# Editing a nanobody against a nucleoid-associated protein

The target is a nucleoid-associated protein from a Candidatus Saccharibacteria bacterium.

Target sequence: MSMMDKARLAQKALKLQKELKRMQIEAEAGDGDVVVTAGLVISQTSMNVEIKKIDIKPEAAEDLDRLSDLISAAVNQANKELMTEATSKMQEIAGSMNLPGM

Starting nanobody, numbered sequentially along the chain: EVQLVESGGGQVETGGSLRLSCQASGSSFILFVMAWFRQRPGKEREFVATIGMFGSSITYGSSVKGRFTISRDNAKSTVYLQMNSLKPEDTAVYYCYAKVERAESWGQGTQVTVSS

Folding the sequences together gives this model.
Amino acid sequence: MSMMDKARLAQKALKLQKELKRMQIEAEAGDGDVVVTAGLVISQTSMNVEIKKIDIKPEAAEDLDRLSDLISAAVNQANKELMTEATSKMQEIAGSMNLPGM
Amino acid sequence: EVQLVESGGGQVETGGSLRLSCQASGSSFILFVMAWFRQRPGKEREFVATIGMFGSSITYGSSVKGRFTISRDNAKSTVYLQMNSLKPEDTAVYYCYAKVERAESWGQGTQVTVSS
């Protein structure tokens, strides 16, 4: 019983980790001139945001100051949306959990 | 497989402090909801404190609120219970607890004894 519980806990945690690793968020700036794709990198002890791809329309490269602002905006937005989604997922899972005596 | 090992129990005088540790072995500690429970002599096991994934969603039982603090160190795969202003009523076996969805695991417990 106790060894089965420990195995099931490890199995559920690995499944959840796999689900989180598949999360991706796309954010754009400049009416689609810059599109950033972000996801999660999960290790045994940490979870971090990874910028997976930055797509830039050729026209946006003609004004480098504007492009720099758009990239910064799209990256910041992708990070914000990804953290919101990850937090919502964690709260959904925690909200479905019953602790003994609570 | 996930194993939970508590430490830091022992005997302390009324008004004293102790810090319990629970180290989780295995992967994915950052995804566990962690908690402390205790069983006082002659009583049913009762909730003490919980801390959610990544250190979120901290909640305390009413009898320990303001005196106990739960925390976690994800790099060390460890959850802590800082117990201050201890009373004889805090004498119990303290259990570490981990959960993901419906799956759960318990530690073997560590004895805390608060003397007058």

All structures and effects of edits here come from computational prediction, not measurement.

## Y97M/A103Y

Q: In the binder's CDR3, Tyr97 rests against target Leu99 and Pro100, and Ala103 against target Arg8, Leu9 and Lys12. What does Y97M/A103Y do?

A: Predicted affinity stays about level, so the starting sequence remains the working design. Tyr103 meets the same residues as alanine, while Met97 keeps only target Leu99. The larger side chain at 103 finds no new partner, which may be why it shows no benefit.

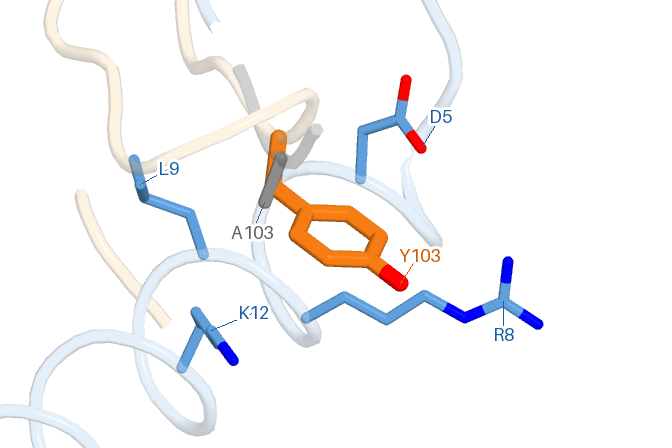
A103Y beside target Asp5, Arg8, Leu9 and Lys12, with the old side chain gray, the new one orange and target residues blue. These views use one predicted model apiece and draw its polar contacts as dashes; only those that persist from model to model count as bonds in the text.

## S28T/V100A

Q: Binder Ser28, in CDR1, touches target Ala13 and hydrogen-bonds to Gln17; Val100, in CDR3, lies against target Leu9, Lys12 and Ala13. How does S28T/V100A fare?

A: It is predicted to impair binding and is dropped. The mutant cannot be placed reliably on the target. Trimming Val100 may remove useful hydrophobic contact with the helix, but either edit could be responsible.

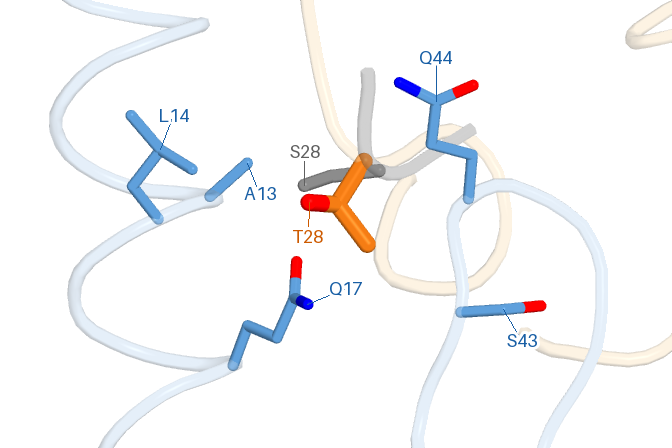
S28T laid onto the earlier design's pose, near target Ala13, Gln17 and Gln44.

## F32W/K99S

Q: CDR1's Phe32 contacts target Leu9 and Ala13. CDR3's Lys99 leans on target Met97 and hydrogen-bonds to the Asn98 backbone. What follows from F32W/K99S?

A: Computed binding hardly moves, and neither edit is kept. Trp32 retains only target Leu9, and Ser99 just grazes Leu9 and Met97. New CDR1 contacts with target Leu20, Gln44 and Met47 may offset the losses.

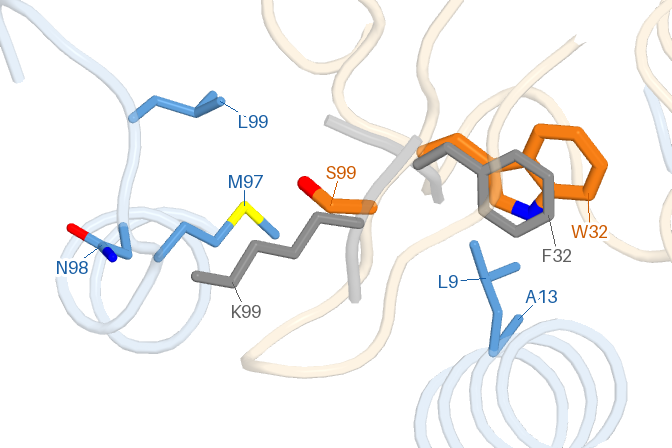
F32W and K99S with target Leu9, Ala13, Met97 and Asn98.

## S28G

Q: S28G removes the binder side chain that meets target Ala13 and hydrogen-bonds to Gln17. Does that matter?

A: The modelled interface is about as good as before, and serine stays. Gly28 only brushes target Ala13, while binder Asn74 picks up target Thr45. The serine's hydrogen bond seems worth little, perhaps because water can satisfy the same groups.

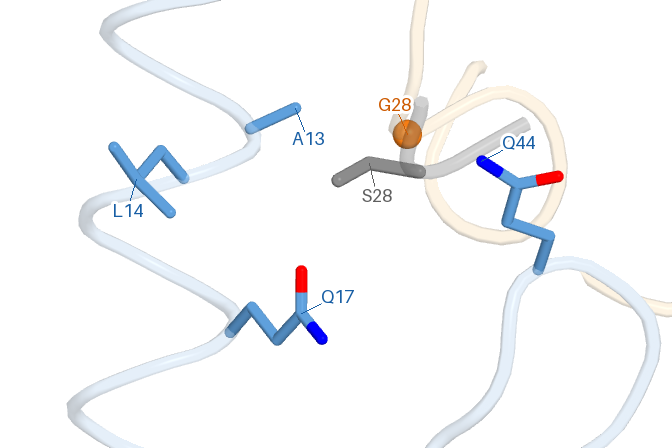
S28G near target Ala13, Leu14, Gln17 and Gln44.

## L31N/F54Y

Q: Leu31 in CDR1 sits against target Leu16 and Gln17, and Phe54 in CDR2 against target Met47 and Met90. What happens when L31N/F54Y makes both more polar?

A: Predicted affinity decreases, so the pair is discarded. There is no trustworthy pose to inspect. Burying an amide or hydroxyl among leucines and methionines could be costly, though the two effects cannot be separated.

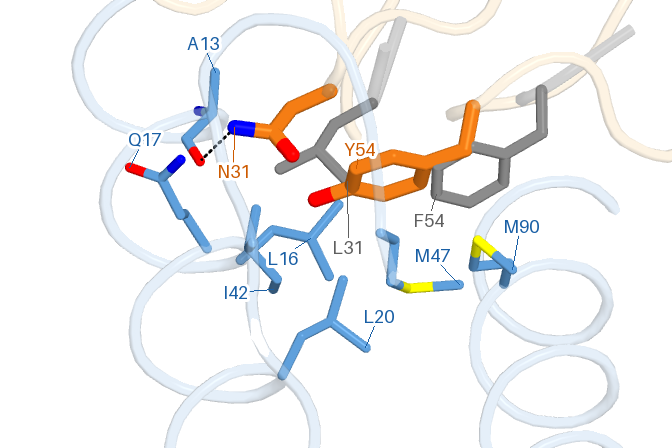
L31N and F54Y with target Leu16, Gln17, Met47 and Met90.

## S105D

Q: Ser105 in CDR3 lies at the fringe of target Lys6 and Leu9. What does a negative charge, S105D, change?

A: It is expected to make little difference and is not retained. Asp105 does form a salt bridge with target Lys6, but such a pair may only repay the cost of shedding water.

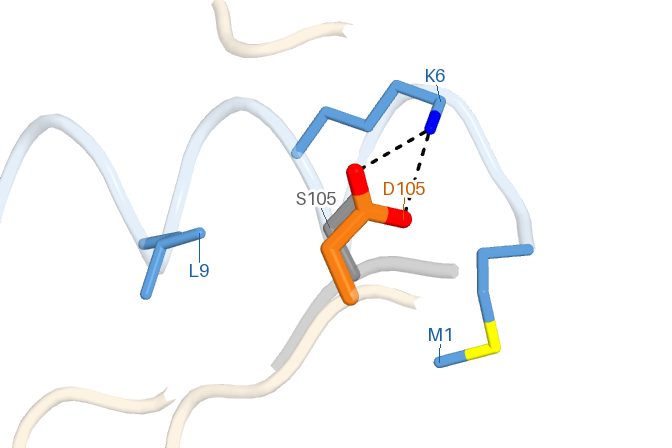
S105D beside target Met1, Lys6 and Leu9.

## S28G/A98L

Q: Binder Ser28 contacts target Ala13 and Gln17, whereas Ala98 in CDR3 scarcely reaches target Leu9. What comes of S28G/A98L?

A: Computed binding goes down, and the working design stands. The mutant's placement is uncertain. Since S28G alone is roughly neutral, suspicion falls on Leu98, alone or in combination; it may be too bulky for the base of the loop.

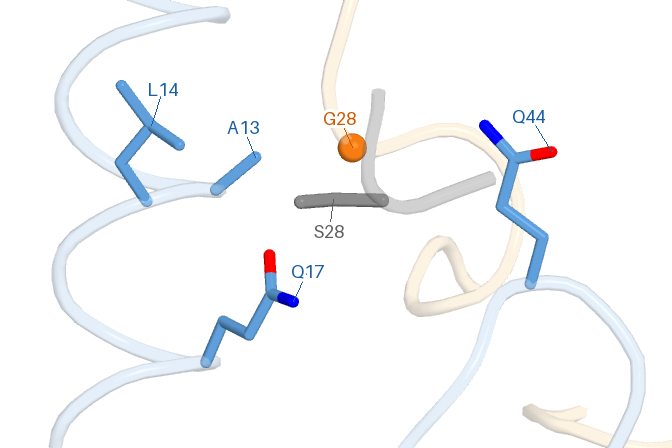
S28G in this double mutant, with target Ala13, Gln17 and Gln44.

## A98T

Q: A98T puts threonine at that same binder position, where alanine skims target Leu9. What do you expect?

A: Predicted affinity is about unchanged, and alanine stays. Thr98 lightly touches target Met97 and the pose shifts: binder Ile30 gains target Ala13 and Gln17, while binder Val2 loses target Leu9 and Ala10. The gains and losses plausibly cancel.

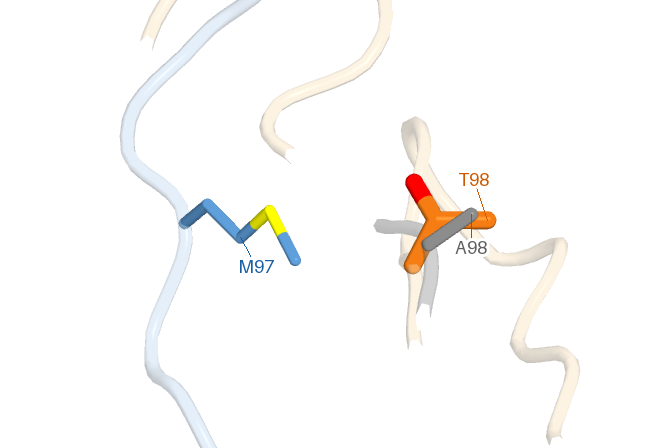
A98T near target Met97, with the old binder laid onto the new pose.

## S28V

Q: S28V swaps the binder's serine, with its contact to target Ala13 and hydrogen bond to Gln17, for a branched hydrocarbon. Which way does this go?

A: The modelled interface improves greatly, and this mutant becomes the working design. Val28 nestles against target Ala13, Gln17 and Gln44. Binder Ser27 now hydrogen-bonds to the backbone of target Ala10, and binder Phe29 pairs its backbone with that of target Gln44. Valine probably helps seat CDR1 between the target's helix and loop.

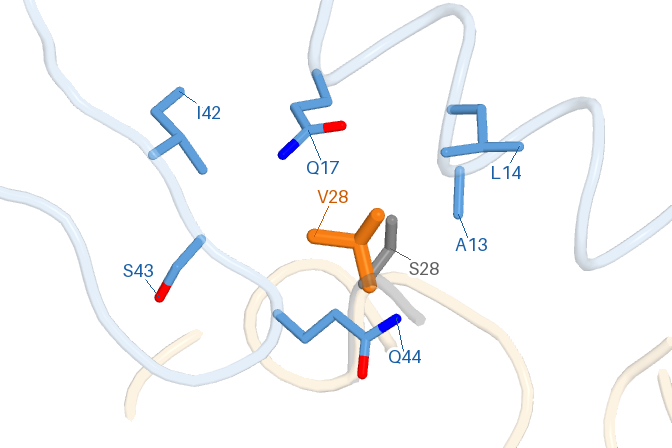
S28V among target Ala13, Gln17, Ile42 and Gln44.

## M53F/K99G

Q: CDR2's Met53 touches target Met90 and Ile93, and binder Lys99 engages target Met97 and the Asn98 backbone. What is the effect of M53F/K99G?

A: It is predicted to improve binding, and both edits join the working design. Phe53 keeps target Met90, while Gly99 makes only faint contact. Binder Leu31 gains target Met90, and binder Val33 gains target Ala94 and Met102. Together the edits may let these hydrophobic surfaces settle closer.

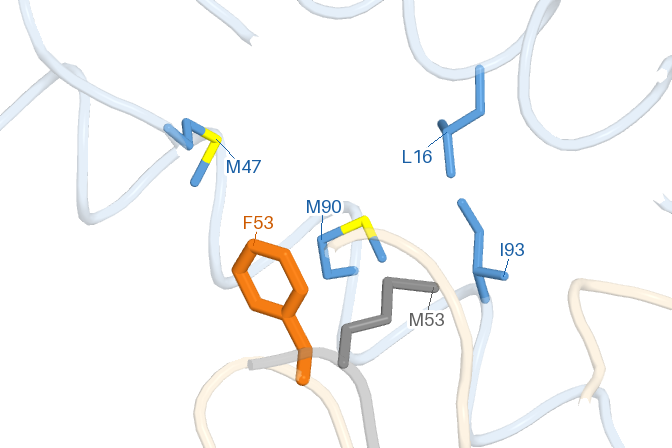
M53F with target Leu16, Met47, Met90 and Ile93.

## L31S/G52M

Q: Binder Leu31 now meets target Leu16, Gln17, Leu20 and Met90; Gly52 in CDR2 hardly reaches target Met102. What about L31S/G52M?

A: Predicted affinity decreases sharply, and both edits are rejected. No dependable arrangement emerges. Losing leucine from a hydrophobic cluster would fit the earlier L31N/F54Y result, although crowding by Met52 could also contribute.

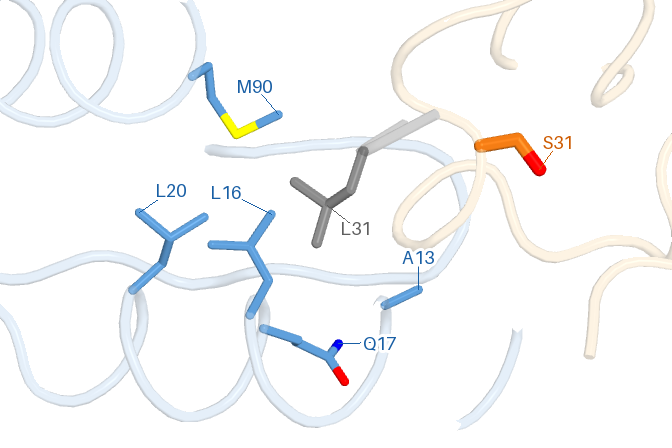
L31S laid onto the earlier design's pose, near target Leu16, Gln17, Leu20 and Met90.

## E104P

Q: Glu104 in CDR3 has only glancing contact with target Asp5 and Leu9. How does E104P turn out?

A: It is expected to hurt, so glutamate stays. Pro104 grazes target Asp5. Farther off, binder Val2 loses a backbone hydrogen bond with target Lys6, and binder Val28 parts from target Gln44. Proline restricts the backbone, which may alter how the whole nanobody sits.

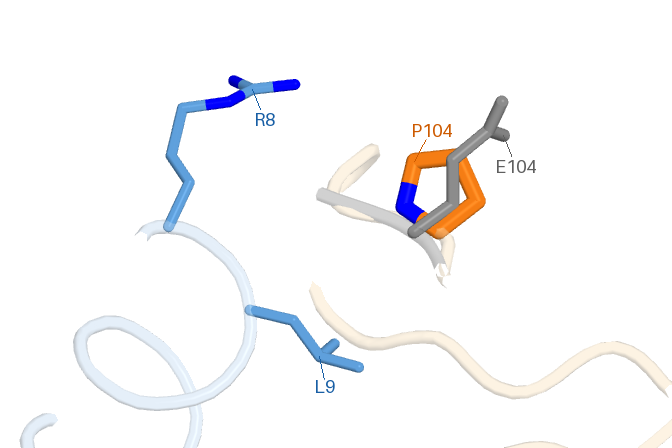
E104P beside target Arg8 and Leu9.

## V28L/F53S

Q: Binder Val28 touches target Ala13, Gln17 and Gln44, and binder Phe53 touches target Met90. What if V28L/F53S enlarges one and shrinks the other?

A: The modelled interface deteriorates, and the mutant is set aside. Leu28 trades target Gln44 for Leu14, Ser53 nearly loses target Met90, and binder Glu101 comes near the like-charged target Glu19. Poorer fit, lost hydrophobic contact and repulsion could each play a part.

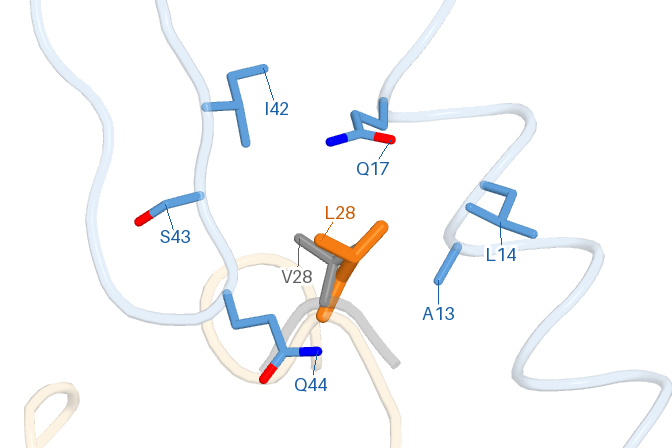
V28L with target Ala13, Leu14, Gln17 and Gln44.

## G52D/E101D

Q: Binder Gly52 brushes target Met102, while Glu101 in CDR3 forms a salt bridge with target Lys12 and touches Ile93. Where does G52D/E101D lead?

A: Computed binding goes up, and both edits are carried forward. Asp101 keeps the salt bridge and also lies against target Lys12, binder Arg102 gains target Ser96, and Asp52 remains peripheral. The shorter acid may hold the lysine more snugly, but neither edit is tested alone.

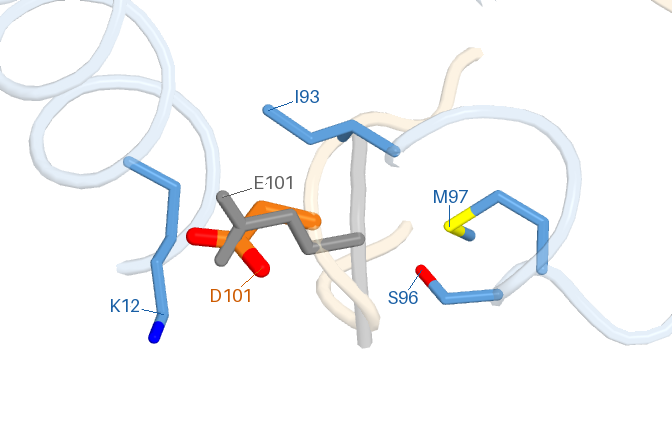
E101D with target Lys12, Ile93, Ser96 and Met97.

## V28T/Y97Q

Q: Binder Val28 now rests on target Gln17, and binder Tyr97 on target Leu99. How does V28T/Y97Q compare?

A: The pair is predicted to impair binding and is not adopted. Thr28 hydrogen-bonds to target Gln17 and touches Gln44, but Gln97 scarcely reaches target Leu99, and binder Leu31 loses target Leu20. Added hydrogen bonding apparently fails to replace the hydrophobic contact.

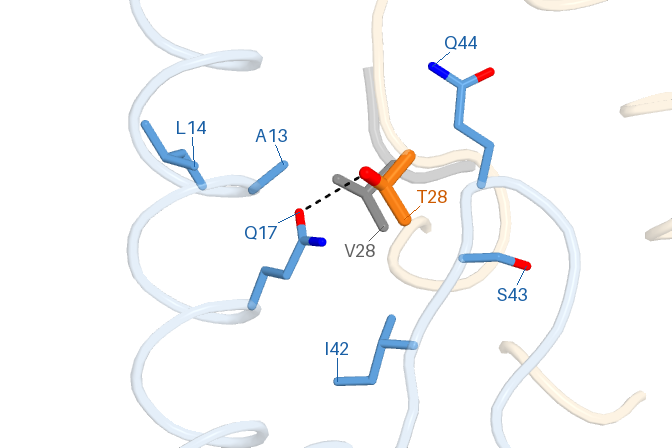
V28T near target Ala13, Gln17 and Gln44.

## F53Y/G99R

Q: Binder Phe53 lies against target Met90 and Ala94, and binder Gly99 skims target Leu9 and Met97. What does F53Y/G99R bring?

A: Computed binding goes down steeply, leaving the working design as it is. Arg99 hydrogen-bonds to the backbone of target Ser96, but Tyr53 has no consistent partner and binder Val33 loses target Ala94. The hydroxyl, the bulky arginine or both may disrupt this hydrophobic patch.

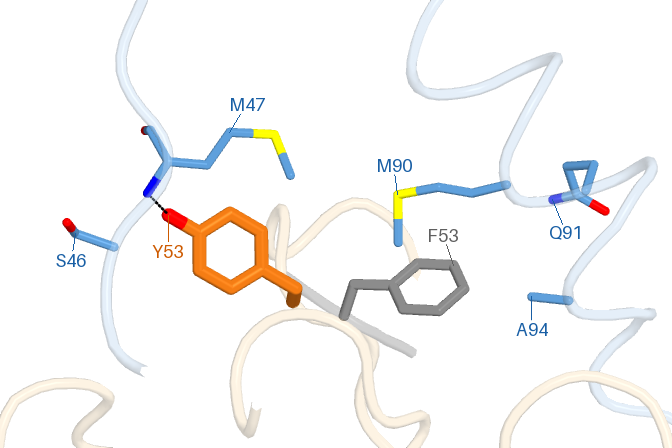
F53Y with target Met47, Met90, Gln91 and Ala94.

## What this target wants

The best design carries S28V/G52D/M53F/K99G/E101D. Its predicted binding is far better than the start's, and its interface is modelled with confidence.

Final sequence: EVQLVESGGGQVETGGSLRLSCQASGSVFILFVMAWFRQRPGKEREFVATIDFFGSSITYGSSVKGRFTISRDNAKSTVYLQMNSLKPEDTAVYYCYAGVDRAESWGQGTQVTVSS

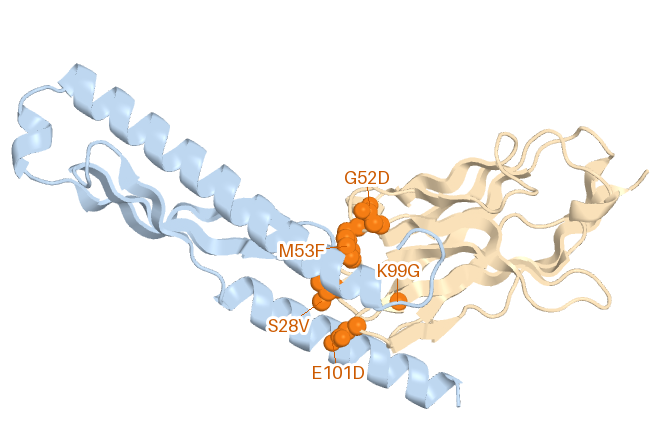
The whole final complex, with the target pale blue, the binder pale orange and side chains that differ from the start as orange spheres.

The predictions favor a largely hydrophobic binder surface. The clearest preference is for compact, nonpolar valine at binder position 28, beside target Gln17, with the neighboring Phe29 and Ile30 backbones bonded to target Gln44.

Binder Leu31, Val33, Phe53 and Phe54 cover the target's Leu16, Leu20, Met47, Met90 and Ala94. Binder Phe32 and Val100 meet target Leu9 and Ala13, and binder Tyr97 meets target Leu99. Aliphatic or aromatic side chains appear to suit these positions. Glycine at 99, aspartate at 52 and an aspartate at 101 facing target Lys12 are also favored, though only as members of paired edits.

The predictions argue against proline at binder position 104 and, less certainly because the edits come in pairs, against polar replacements at 31, 53, 54 or 97, threonine or leucine at 28, leucine at 98, arginine at 99 and alanine at 100. An extra hydrogen bond or salt bridge does not by itself promise higher predicted affinity, especially when hydrophobic contact is lost along the way.